Engineer: The target is the DnaB-like helicase N-terminal domain-containing protein from an unclassified Novosphingobium.
Target sequence: MSEAPSSMLGNIEAEAALLGTLLMDNGAIEAAADRLTGPDFIEPLHGRIFEAITRESALGRSVSPITIKPHFTDDPAMQALGGTAYLMRLASDGHTLIA
Starting binder, the first reference: SLEEIEEEMVREFNAAKTHEERIDVYAEYAIERWEYNGGEGTEEERRRRRRRRRELRRRRRRRRQ

Folding the sequences together gives this model.
Amino acid sequence: MSEAPSSMLGNIEAEAALLGTLLMDNGAIEAAADRLTGPDFIEPLHGRIFEAITRESALGRSVSPITIKPHFTDDPAMQALGGTAYLMRLASDGHTLIA
Amino acid sequence: SLEEIEEEMVREFNAAKTHEERIDVYAEYAIERWEYNGGEGTEEERRRRRRRRRELRRRRRRRRQ
Repeated sequence: MSEAPSSMLGNIEAEAALLGTLLMDNGAIEAAADRLTGPDFIEPLHGRIFEAITRESALGRSVSPITIKPHFTDDPAMQALGGTAYLMRLASDGHTLIA
Repeated sequence: SLEEIEEEMVREFNAAKTHEERIDVYAEYAIERWEYNGGEGTEEERRRRRRRRRELRRRRRRRRQ
């Protein structure tokens, strides 16, 4: 049985897991905003998602796939990944620590 | 090498017990990549990264104890 399906395989997958965590646990956003910026993400789309998350949080708004979605309605990179449904996939995978 | 840096990050990321620990692991990885790629940036950007690296390494040392 392969270990690959149950663990992070590389940097892009780690970024996705981090973003999913932030979408599901808004309590972690302040720590992330203090330690990371958008350019720190290898995937530029992930950097843009992170910046949207931190911006909404700094304005006191709740962060979720639904509240972040309007930032990406016409984003070509997100459309290539299946549209804004990608945000819901990130949130689903953000439970890799199995809360 | 960049490959070794990534492999260490993946190992620590998978071993992390908390969301904050995962954040710290990836943040240190981003700084290590930046240094490997020449450490470019404004003076403010470099100063911020050095400070963050020091804090993250202190946190990593305490986790290993």
Every structure and every outcome discussed here is computed; no binding has been measured. The first edit is Trp34His, near the end of the binder's helix 2. What does Trp34 do beforehand?

Analyst: Trp34 has no steady contact with the target. The edit is disfavored by the calculation, so the reference stays as it is. His34 does reach the target, but only grazes its Asp40. The contacts don't explain the loss; perhaps the large aromatic side chain matters within the binder itself.

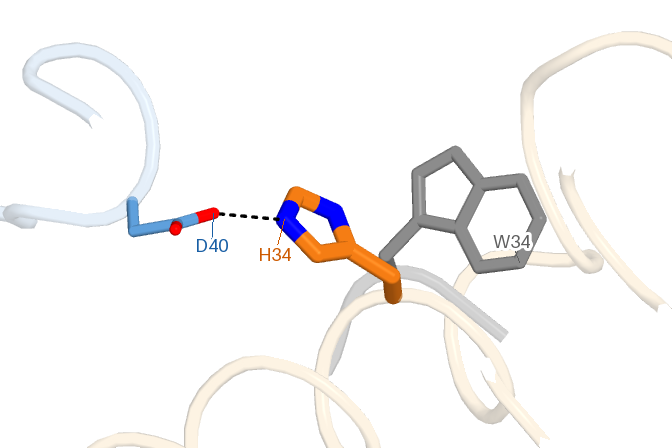
Close-up of Trp34His near the target's Asp40, with the old side chain in gray, the new one in orange and the target in blue. Dashes in these pictures mark polar contacts in a single prediction; some don't hold up in repeat predictions, and the text doesn't count them.

Engineer: Next is Arg22Gln, also in helix 2. What is Arg22 touching?

Analyst: It rests against the target's Leu97. The calculation is neutral here: Gln22 scarcely changes the modelled interaction, and the reference is kept. The new side chain lies against Leu97 just as the old one does. Since the charge disappears without a visible penalty, a positive charge is probably not needed at this spot.

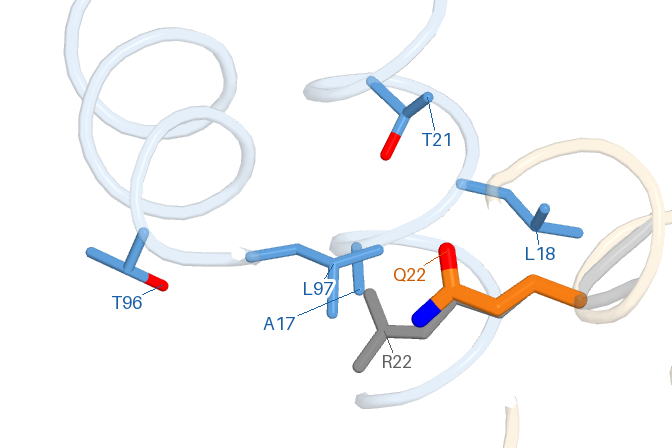
Close-up of Arg22Gln with the target's Ala17, Leu18, Thr21, Thr96 and Leu97.

Engineer: Ala30Lys puts a long, positively charged side chain in the middle of helix 2. What does the alanine contact?

Analyst: Ala30 sits against the target's Asp40. The edit is strongly disfavored, and the reference stands. On paper Lys30 gains something, because its side chain hydrogen-bonds to the backbone of Asp40. But the whole binder shifts in the model: Phe13 loses the target's Ala14, Val10 loses Gly10, and both Met9 and Val10 move onto Leu97. The likely reason is size, with lysine too long for a place that alanine fills.

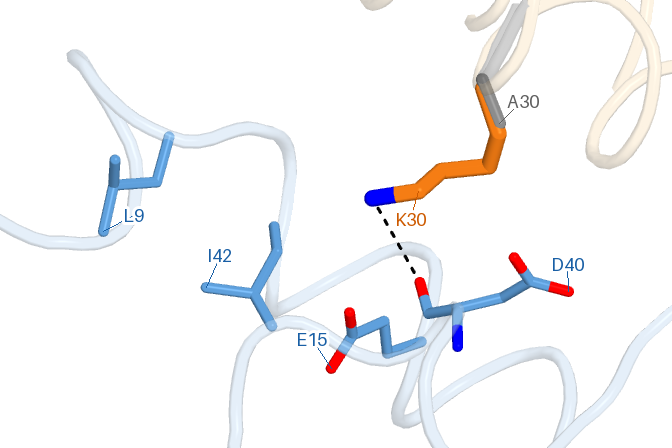
Close-up of Ala30Lys, the old binder laid onto the new pose, with the target's Leu9, Glu15, Asp40 and Ile42.

Engineer: Now three edits in helix 2 at once: Ala27Tyr + Ala30Val + Arg33Lys. What do those residues do in the reference?

Analyst: Ala27 lies against the target's Arg35 and Leu36, and Ala30 against Asp40. Arg33 touches Ile42, and its side chain hydrogen-bonds to the backbone of Asp40. Together the edits are disfavored, and the reference doesn't change. Tyr27 and Val30 keep the contacts of the alanines they replace. Lys33, however, has only marginal contact with Ile42 and loses the hydrogen bond. Over in helix 3, the binder's Arg52 also gives up its hydrogen bond to the backbone of Arg35, leaving two positive charges near each other. Those lost polar contacts may account for the weaker modelled interaction, but the three edits can't be separated.

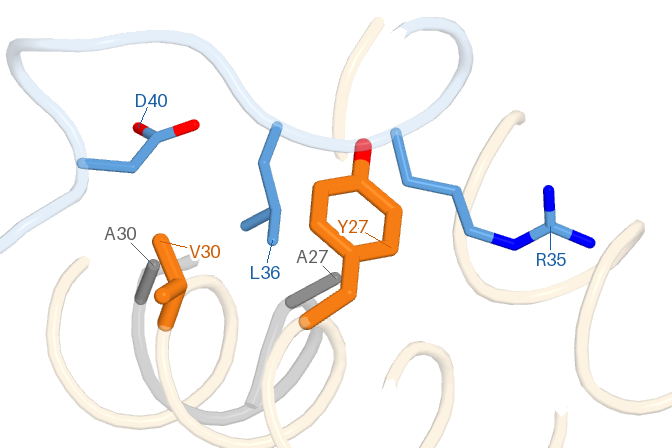
Close-up of Ala27Tyr and Ala30Val with the target's Arg35, Leu36 and Asp40.

Engineer: Position 30 again, with the opposite charge: Ala30Glu. The alanine is still against Asp40?

Analyst: Yes, that is its one contact. Glu30 is disfavored by the calculation, and the reference remains. The new side chain still touches Asp40, but it brings a negative charge up to a negative residue. Val10 and Phe13 pick up the target's Ile98, and Asn14 picks up Leu97, while Arg22 lets go of Leu97. Repulsion between the two acids is a plausible reason for the loss.

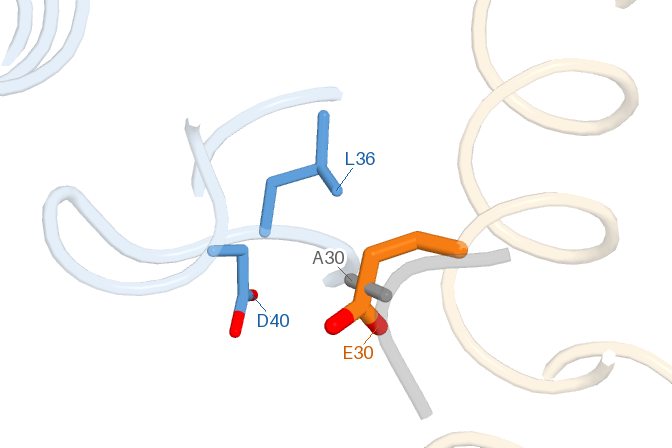
Close-up of Ala30Glu with the target's Leu36 and Asp40.

Engineer: Next is Arg22Met + Tyr26Trp + Ala27Phe, all in helix 2. What is at stake there?

Analyst: Arg22 touches the target's Leu97, and Ala27 touches Arg35 and Leu36. Tyr26 does more: it nestles against Ala14, Glu15 and Leu18 and hydrogen-bonds to Glu15. The combination is strongly disfavored, so the reference carries on. The model finds no reliable placement for this design, which means no new contacts can be read from it. Nothing here shows which of the three edits does the damage.

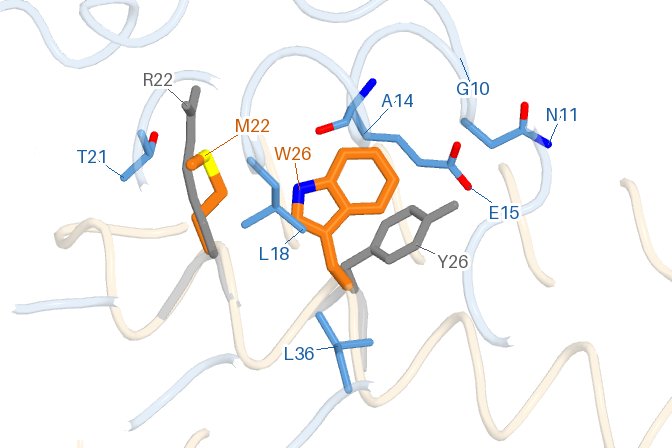
Close-up of Arg22Met and Tyr26Trp, the variant laid onto the earlier design's pose, with target residues including Asn11, Ala14, Glu15, Leu18 and Thr21.

Engineer: Arg22Tyr tests an aromatic side chain by itself. The old contact is Leu97 again?

Analyst: Yes, only Leu97. The modelled interaction gets weaker, and the reference holds. That is surprising from the contacts alone. Tyr22 lies against the target's Ala17 and Leu18 and hydrogen-bonds to the backbone of Leu18, and the binder's Ile23 adds a contact with Ala28. More contacts, then, but a poorer prediction. The bulky, rigid ring may simply fit badly, though the contacts don't show it.

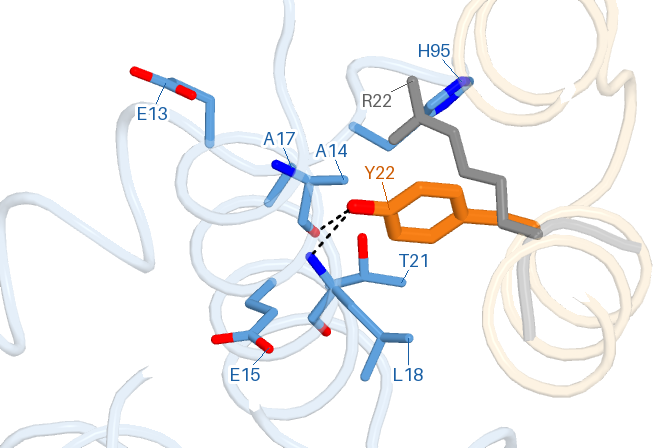
Close-up of Arg22Tyr with target residues including Ala14, Glu15, Ala17, Leu18 and Thr21.

Engineer: The next design joins Phe13Asn in helix 1, Ala16Met in the loop after it, and Ile23Met in helix 2. What do the old residues hold?

Analyst: Phe13 covers the target's Met8, Ala14, Ala17 and Leu18. Ile23 lies against Ala31, Ala32 and Arg35, while Ala16 has no steady contact. The calculation strongly disfavors the set, and the reference is unchanged. The predicted complex is too uncertain to say where the new side chains go. One likely contributor is Asn13, a polar side chain facing a mostly apolar patch, but the other two edits can't be cleared.

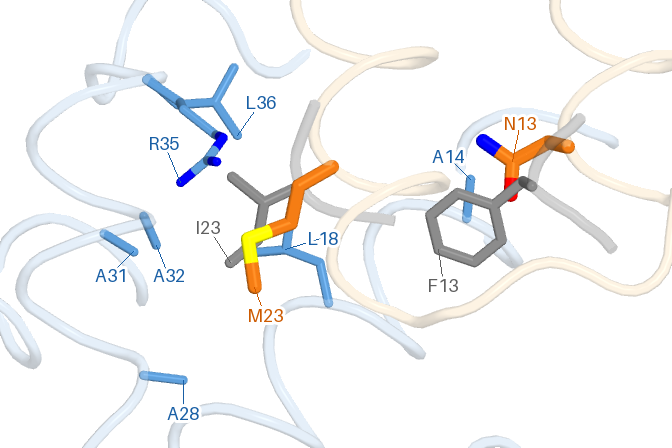
Close-up of Phe13Asn and Ile23Met with target residues including Ala14, Leu18, Ala31, Ala32 and Arg35.

Engineer: Then Glu6Met + Glu20Lys + Arg33Met, which changes three charged residues. What are they doing?

Analyst: All three make polar contacts. Glu6, in helix 1, touches the target's Asn11, and its side chain hydrogen-bonds to the backbone there. Glu20, in helix 2, forms a salt bridge with Arg35. Arg33 hydrogen-bonds to the backbone of Asp40 and touches Ile42. The design is strongly disfavored, and the reference stays put. Once more the model commits to no dependable arrangement. Lys20 would set a positive charge opposite Arg35, which probably hurts, but its share can't be separated from the rest.

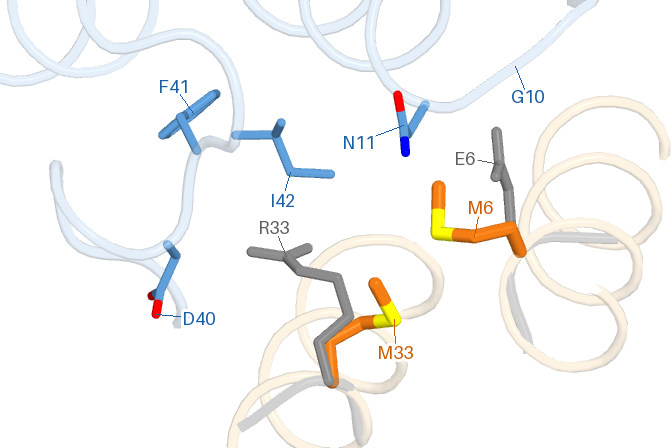
Close-up of Glu6Met and Arg33Met, the variant laid onto the earlier design's pose, with the target's Gly10, Asn11, Asp40, Phe41 and Ile42.

Engineer: Met9Asn + Phe13Trp + Arg52Asn covers helix 1 and helix 3. What are the starting contacts?

Analyst: Met9 sits against the target's Asn11 and Ala14, and Phe13 against Met8, Ala14, Ala17 and Leu18. Arg52 touches Arg35 and hydrogen-bonds to its backbone. This design is strongly disfavored too, and the reference survives. Asn9 has no steady contact at all, Trp13 keeps only Ala17 and Leu18, and Asn52 just brushes Asp34 and Arg35. Elsewhere, Glu6 loses its hydrogen bond to the backbone of Asn11. The shrinking contact in helix 1 fits the result, with the blame shared among three edits.

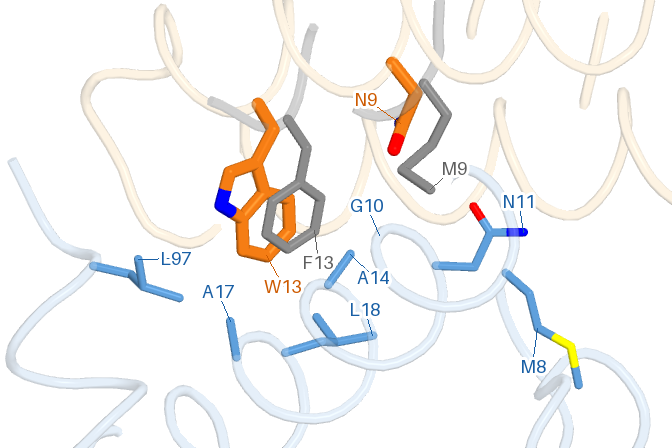
Close-up of Met9Asn and Phe13Trp with target residues including Met8, Asn11, Ala14, Ala17 and Leu18.

Engineer: Next come Tyr26Val + Ala30His in helix 2, with Leu56Trp in helix 3. What do they replace?

Analyst: Tyr26 has its contacts with the target's Ala14, Glu15 and Leu18, plus the hydrogen bond to Glu15. Ala30 is against Asp40, and Leu56 is at the edge of Arg35. The calculation strongly disfavors the trio, leaving the reference in place. The binding pose can't be trusted, so the new contacts are unknown. Valine has no polar group to replace tyrosine's hydrogen bond, a likely but unproven part of the problem.

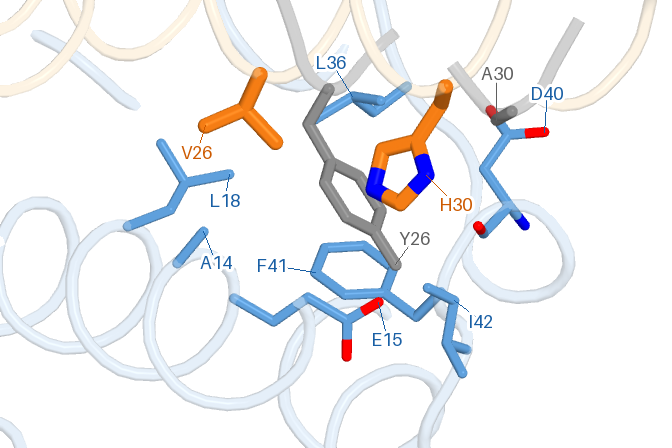
Close-up of Tyr26Val and Ala30His with target residues including Ala14, Glu15, Leu18, Asp40 and Ile42.

Engineer: Asn14Val is a single edit in helix 1. What does Asn14 contribute?

Analyst: One contact, with the target's Met8. The edit leaves the prediction about where it was, and the reference is retained. Val14 is only marginally in touch with Leu9, and contacts from Arg22 to Leu97 and from Arg52 to Arg35 drop away. Losing them costs little in the calculation, so this edge of the interface probably matters less.

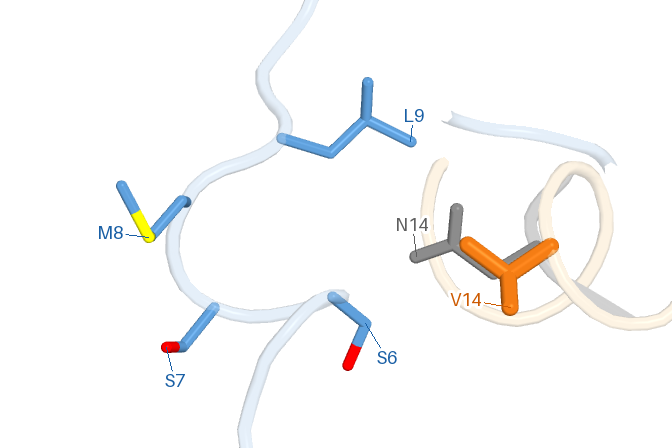
Close-up of Asn14Val with the target's Ser6, Ser7, Met8 and Leu9.

Engineer: Position 30 once more, now with a neutral polar residue: Ala30Asn. What changes around Asp40?

Analyst: Alanine merely touches Asp40. Asparagine is disfavored, and the reference persists. The side chain of Asn30 stays against Asp40 and hydrogen-bonds to its backbone, but Arg33 loses its own hydrogen bond to that backbone, and Ala27 loses Arg35. Arg52 does gain a salt bridge with Asp40. The new polar side chain seems to displace good contacts rather than add to them.

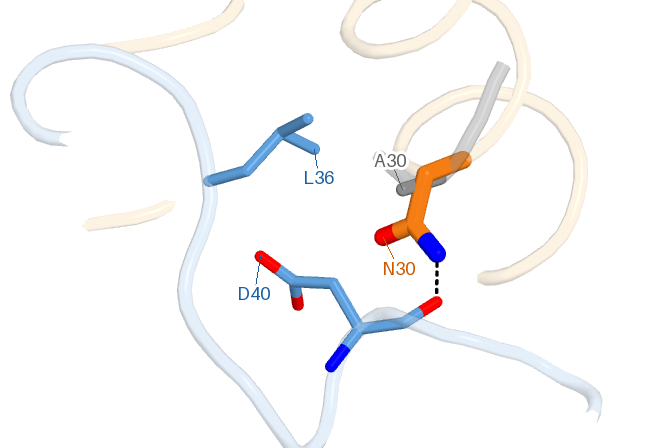
Close-up of Ala30Asn with the target's Leu36 and Asp40.

Engineer: Phe13Met changes that helix 1 position alone. The phenylalanine touches Met8, Ala14, Ala17 and Leu18?

Analyst: Yes, all four on the target. The calculation sees no real difference, and the reference is kept. Met13 still covers Met8, Ala14 and Leu18, missing only Ala17, and Arg22 loses Leu97. Both side chains are large and apolar, which is probably what this patch asks for.

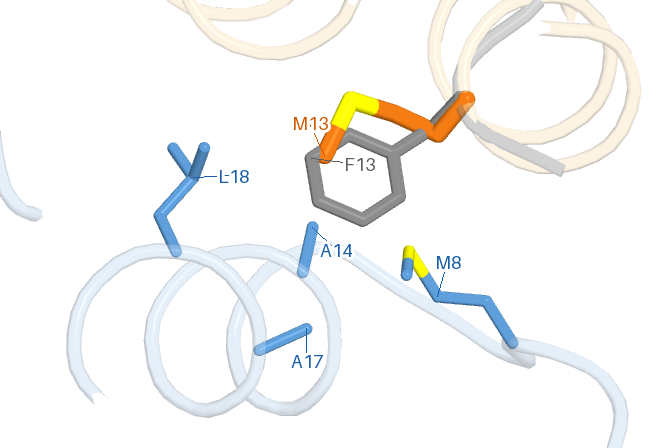
Close-up of Phe13Met with the target's Met8, Ala14, Ala17 and Leu18.

Engineer: Now His19Pro + Arg22Met at the start of helix 2, with Arg62Ala far along helix 3. What do the old residues touch?

Analyst: His19 lies against the target's Thr21 and Asp25, Arg22 against Leu97, and Arg62 against nothing steady. This design is favored by the calculation and becomes the reference. Pro19 keeps Thr21 but not Asp25. Met22 settles against Ala17, Leu18 and Thr21, and Ala62 makes no contact. An apolar, flexible methionine plausibly suits that surface, but the gain belongs to the three edits together.

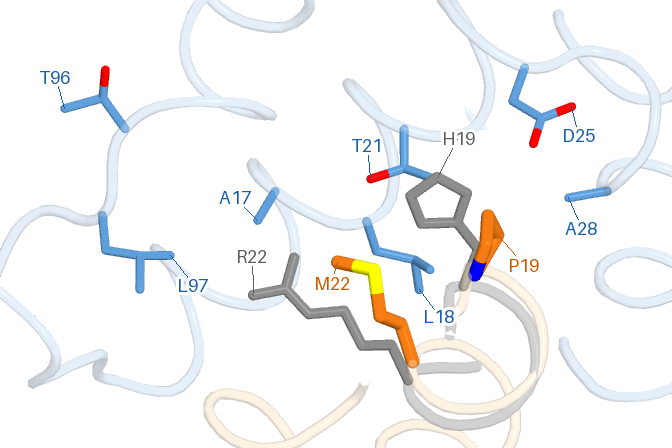
Close-up of His19Pro and Arg22Met with target residues including Ala17, Leu18, Thr21, Asp25 and Leu97.

Engineer: On that new reference, Arg51Glu reverses a charge in helix 3. Is Arg51 near the target?

Analyst: It has no steady contact. The modelled interaction nonetheless gets stronger, and Glu51 is carried forward in a new reference. Glutamate doesn't touch the target either, so the contacts can't explain the gain. Arg51 sits in a long run of arginines, and easing that crowd of positive charge is one possibility.

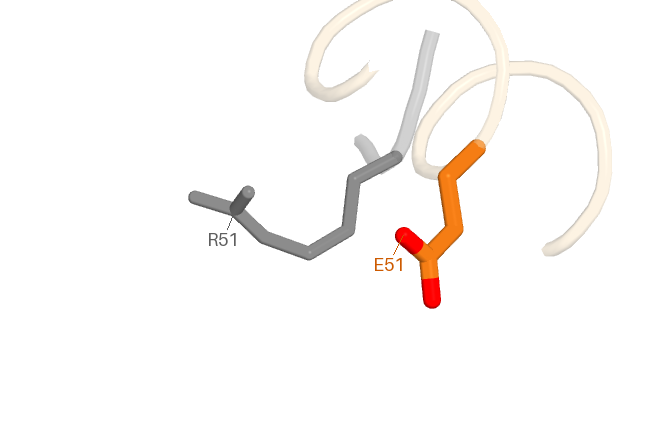
Close-up of Arg51Glu, with no target residue close enough to be drawn.

Engineer: Its neighbor follows: Arg52Leu. What is Arg52 doing in this reference?

Analyst: Its side chain hydrogen-bonds to the backbone of the target's Asp34. The calculation favors the edit even so, and the design with Leu52 is now the reference. Leucine gives up that hydrogen bond and rests against Arg35. Removing a positive charge beside a positive target residue is the likely benefit.

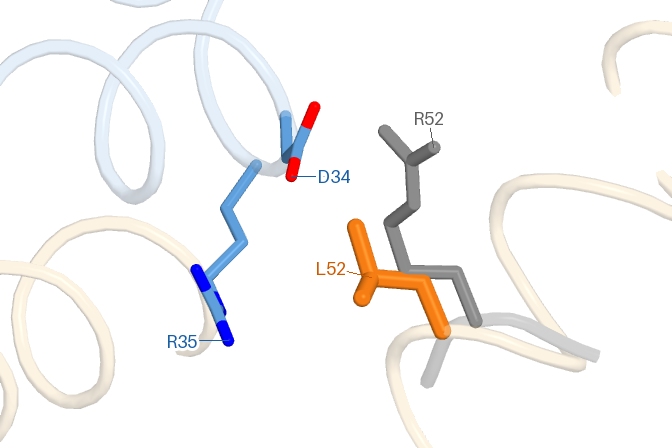
Close-up of Arg52Leu with the target's Asp34 and Arg35.

Engineer: Against that reference, consider Asp24Phe + Tyr29His in helix 2 and Leu56Pro in helix 3. What is there now?

Analyst: Asp24 forms a salt bridge with the target's Arg35. Tyr29 touches Asn11 and Ile42 and hydrogen-bonds to Asn11, while Leu56 only skims Arg35. The set is strongly disfavored, and the reference is not replaced. Phe24 lies against Arg35 without a charge to pair with it, and Glu20 loses its salt bridge there as well. His29 keeps the hydrogen bond to Asn11 but not the contact with Ile42, and Pro56 is as peripheral as Leu56. Losing the acids' pairing with Arg35 probably matters, though no single edit can be blamed.

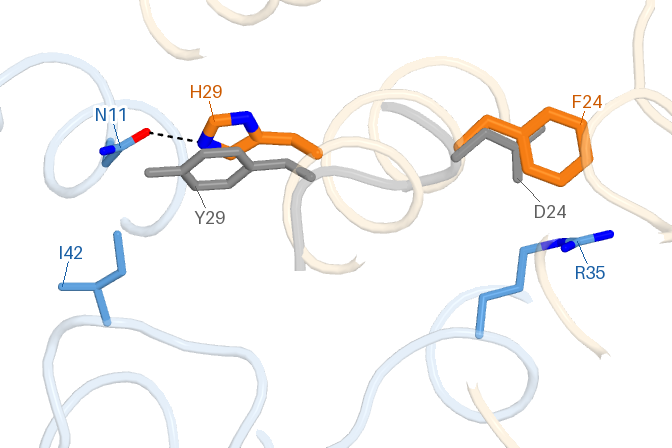
Close-up of Asp24Phe and Tyr29His with the target's Asn11, Arg35 and Ile42.

Engineer: Which design is best overall, then?

Analyst: The one carrying His19Pro, Arg22Met, Arg62Ala, Arg51Glu and Arg52Leu. The calculation strongly favors it over the starting binder, with a confidently predicted interface.
Best design: SLEEIEEEMVREFNAAKTPEEMIDVYAEYAIERWEYNGGEGTEEERRRRRELRRELRRRRRARRQ

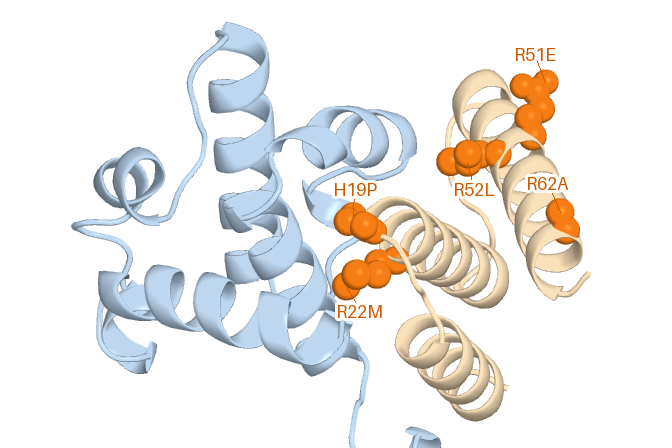
The whole final complex, with the target in pale blue, the binder in pale orange and the side chains that differ from the start as orange spheres.

Engineer: What does this target want from a binder?

Analyst: The predictions favor apolar side chains over the target's Ala14, Ala17, Leu18 and Thr21. At position 13, phenylalanine and methionine do equally well, while asparagine and tryptophan appear only in failed combinations. At position 22, methionine belongs to a favored set but also to a failed one, glutamine is neutral, and tyrosine alone is disfavored. Met9 and Ile23 also look worth keeping, on evidence from combinations only.

Beside Asp40, position 30 should stay small. Lysine, glutamate and asparagine each fail there alone, whatever their charge, and valine and histidine fail in company.

Around Arg35, the predictions favor acids at positions 20 and 24, where salt bridges form, and leucine rather than arginine at 52. The case for the acids rests on combined edits; the case for leucine comes from a single one.

Glu6, Tyr26, Tyr29 and Arg33 supply hydrogen bonds to Asn11, Glu15 and Asp40. Designs that change them are all disfavored, but always with other edits present, so keeping them is the cautious choice. Trp34 is also best kept, for reasons the contacts don't reveal, and Glu51 helps just as unexplainedly. Position 14 appears tolerant.

What to avoid, then, is bulk at position 30, charge facing like charge, and polar side chains on the apolar patch. A new contact is no guarantee either: Lys30, Asn30 and Tyr22 all gain hydrogen bonds, and the calculation still disfavors them.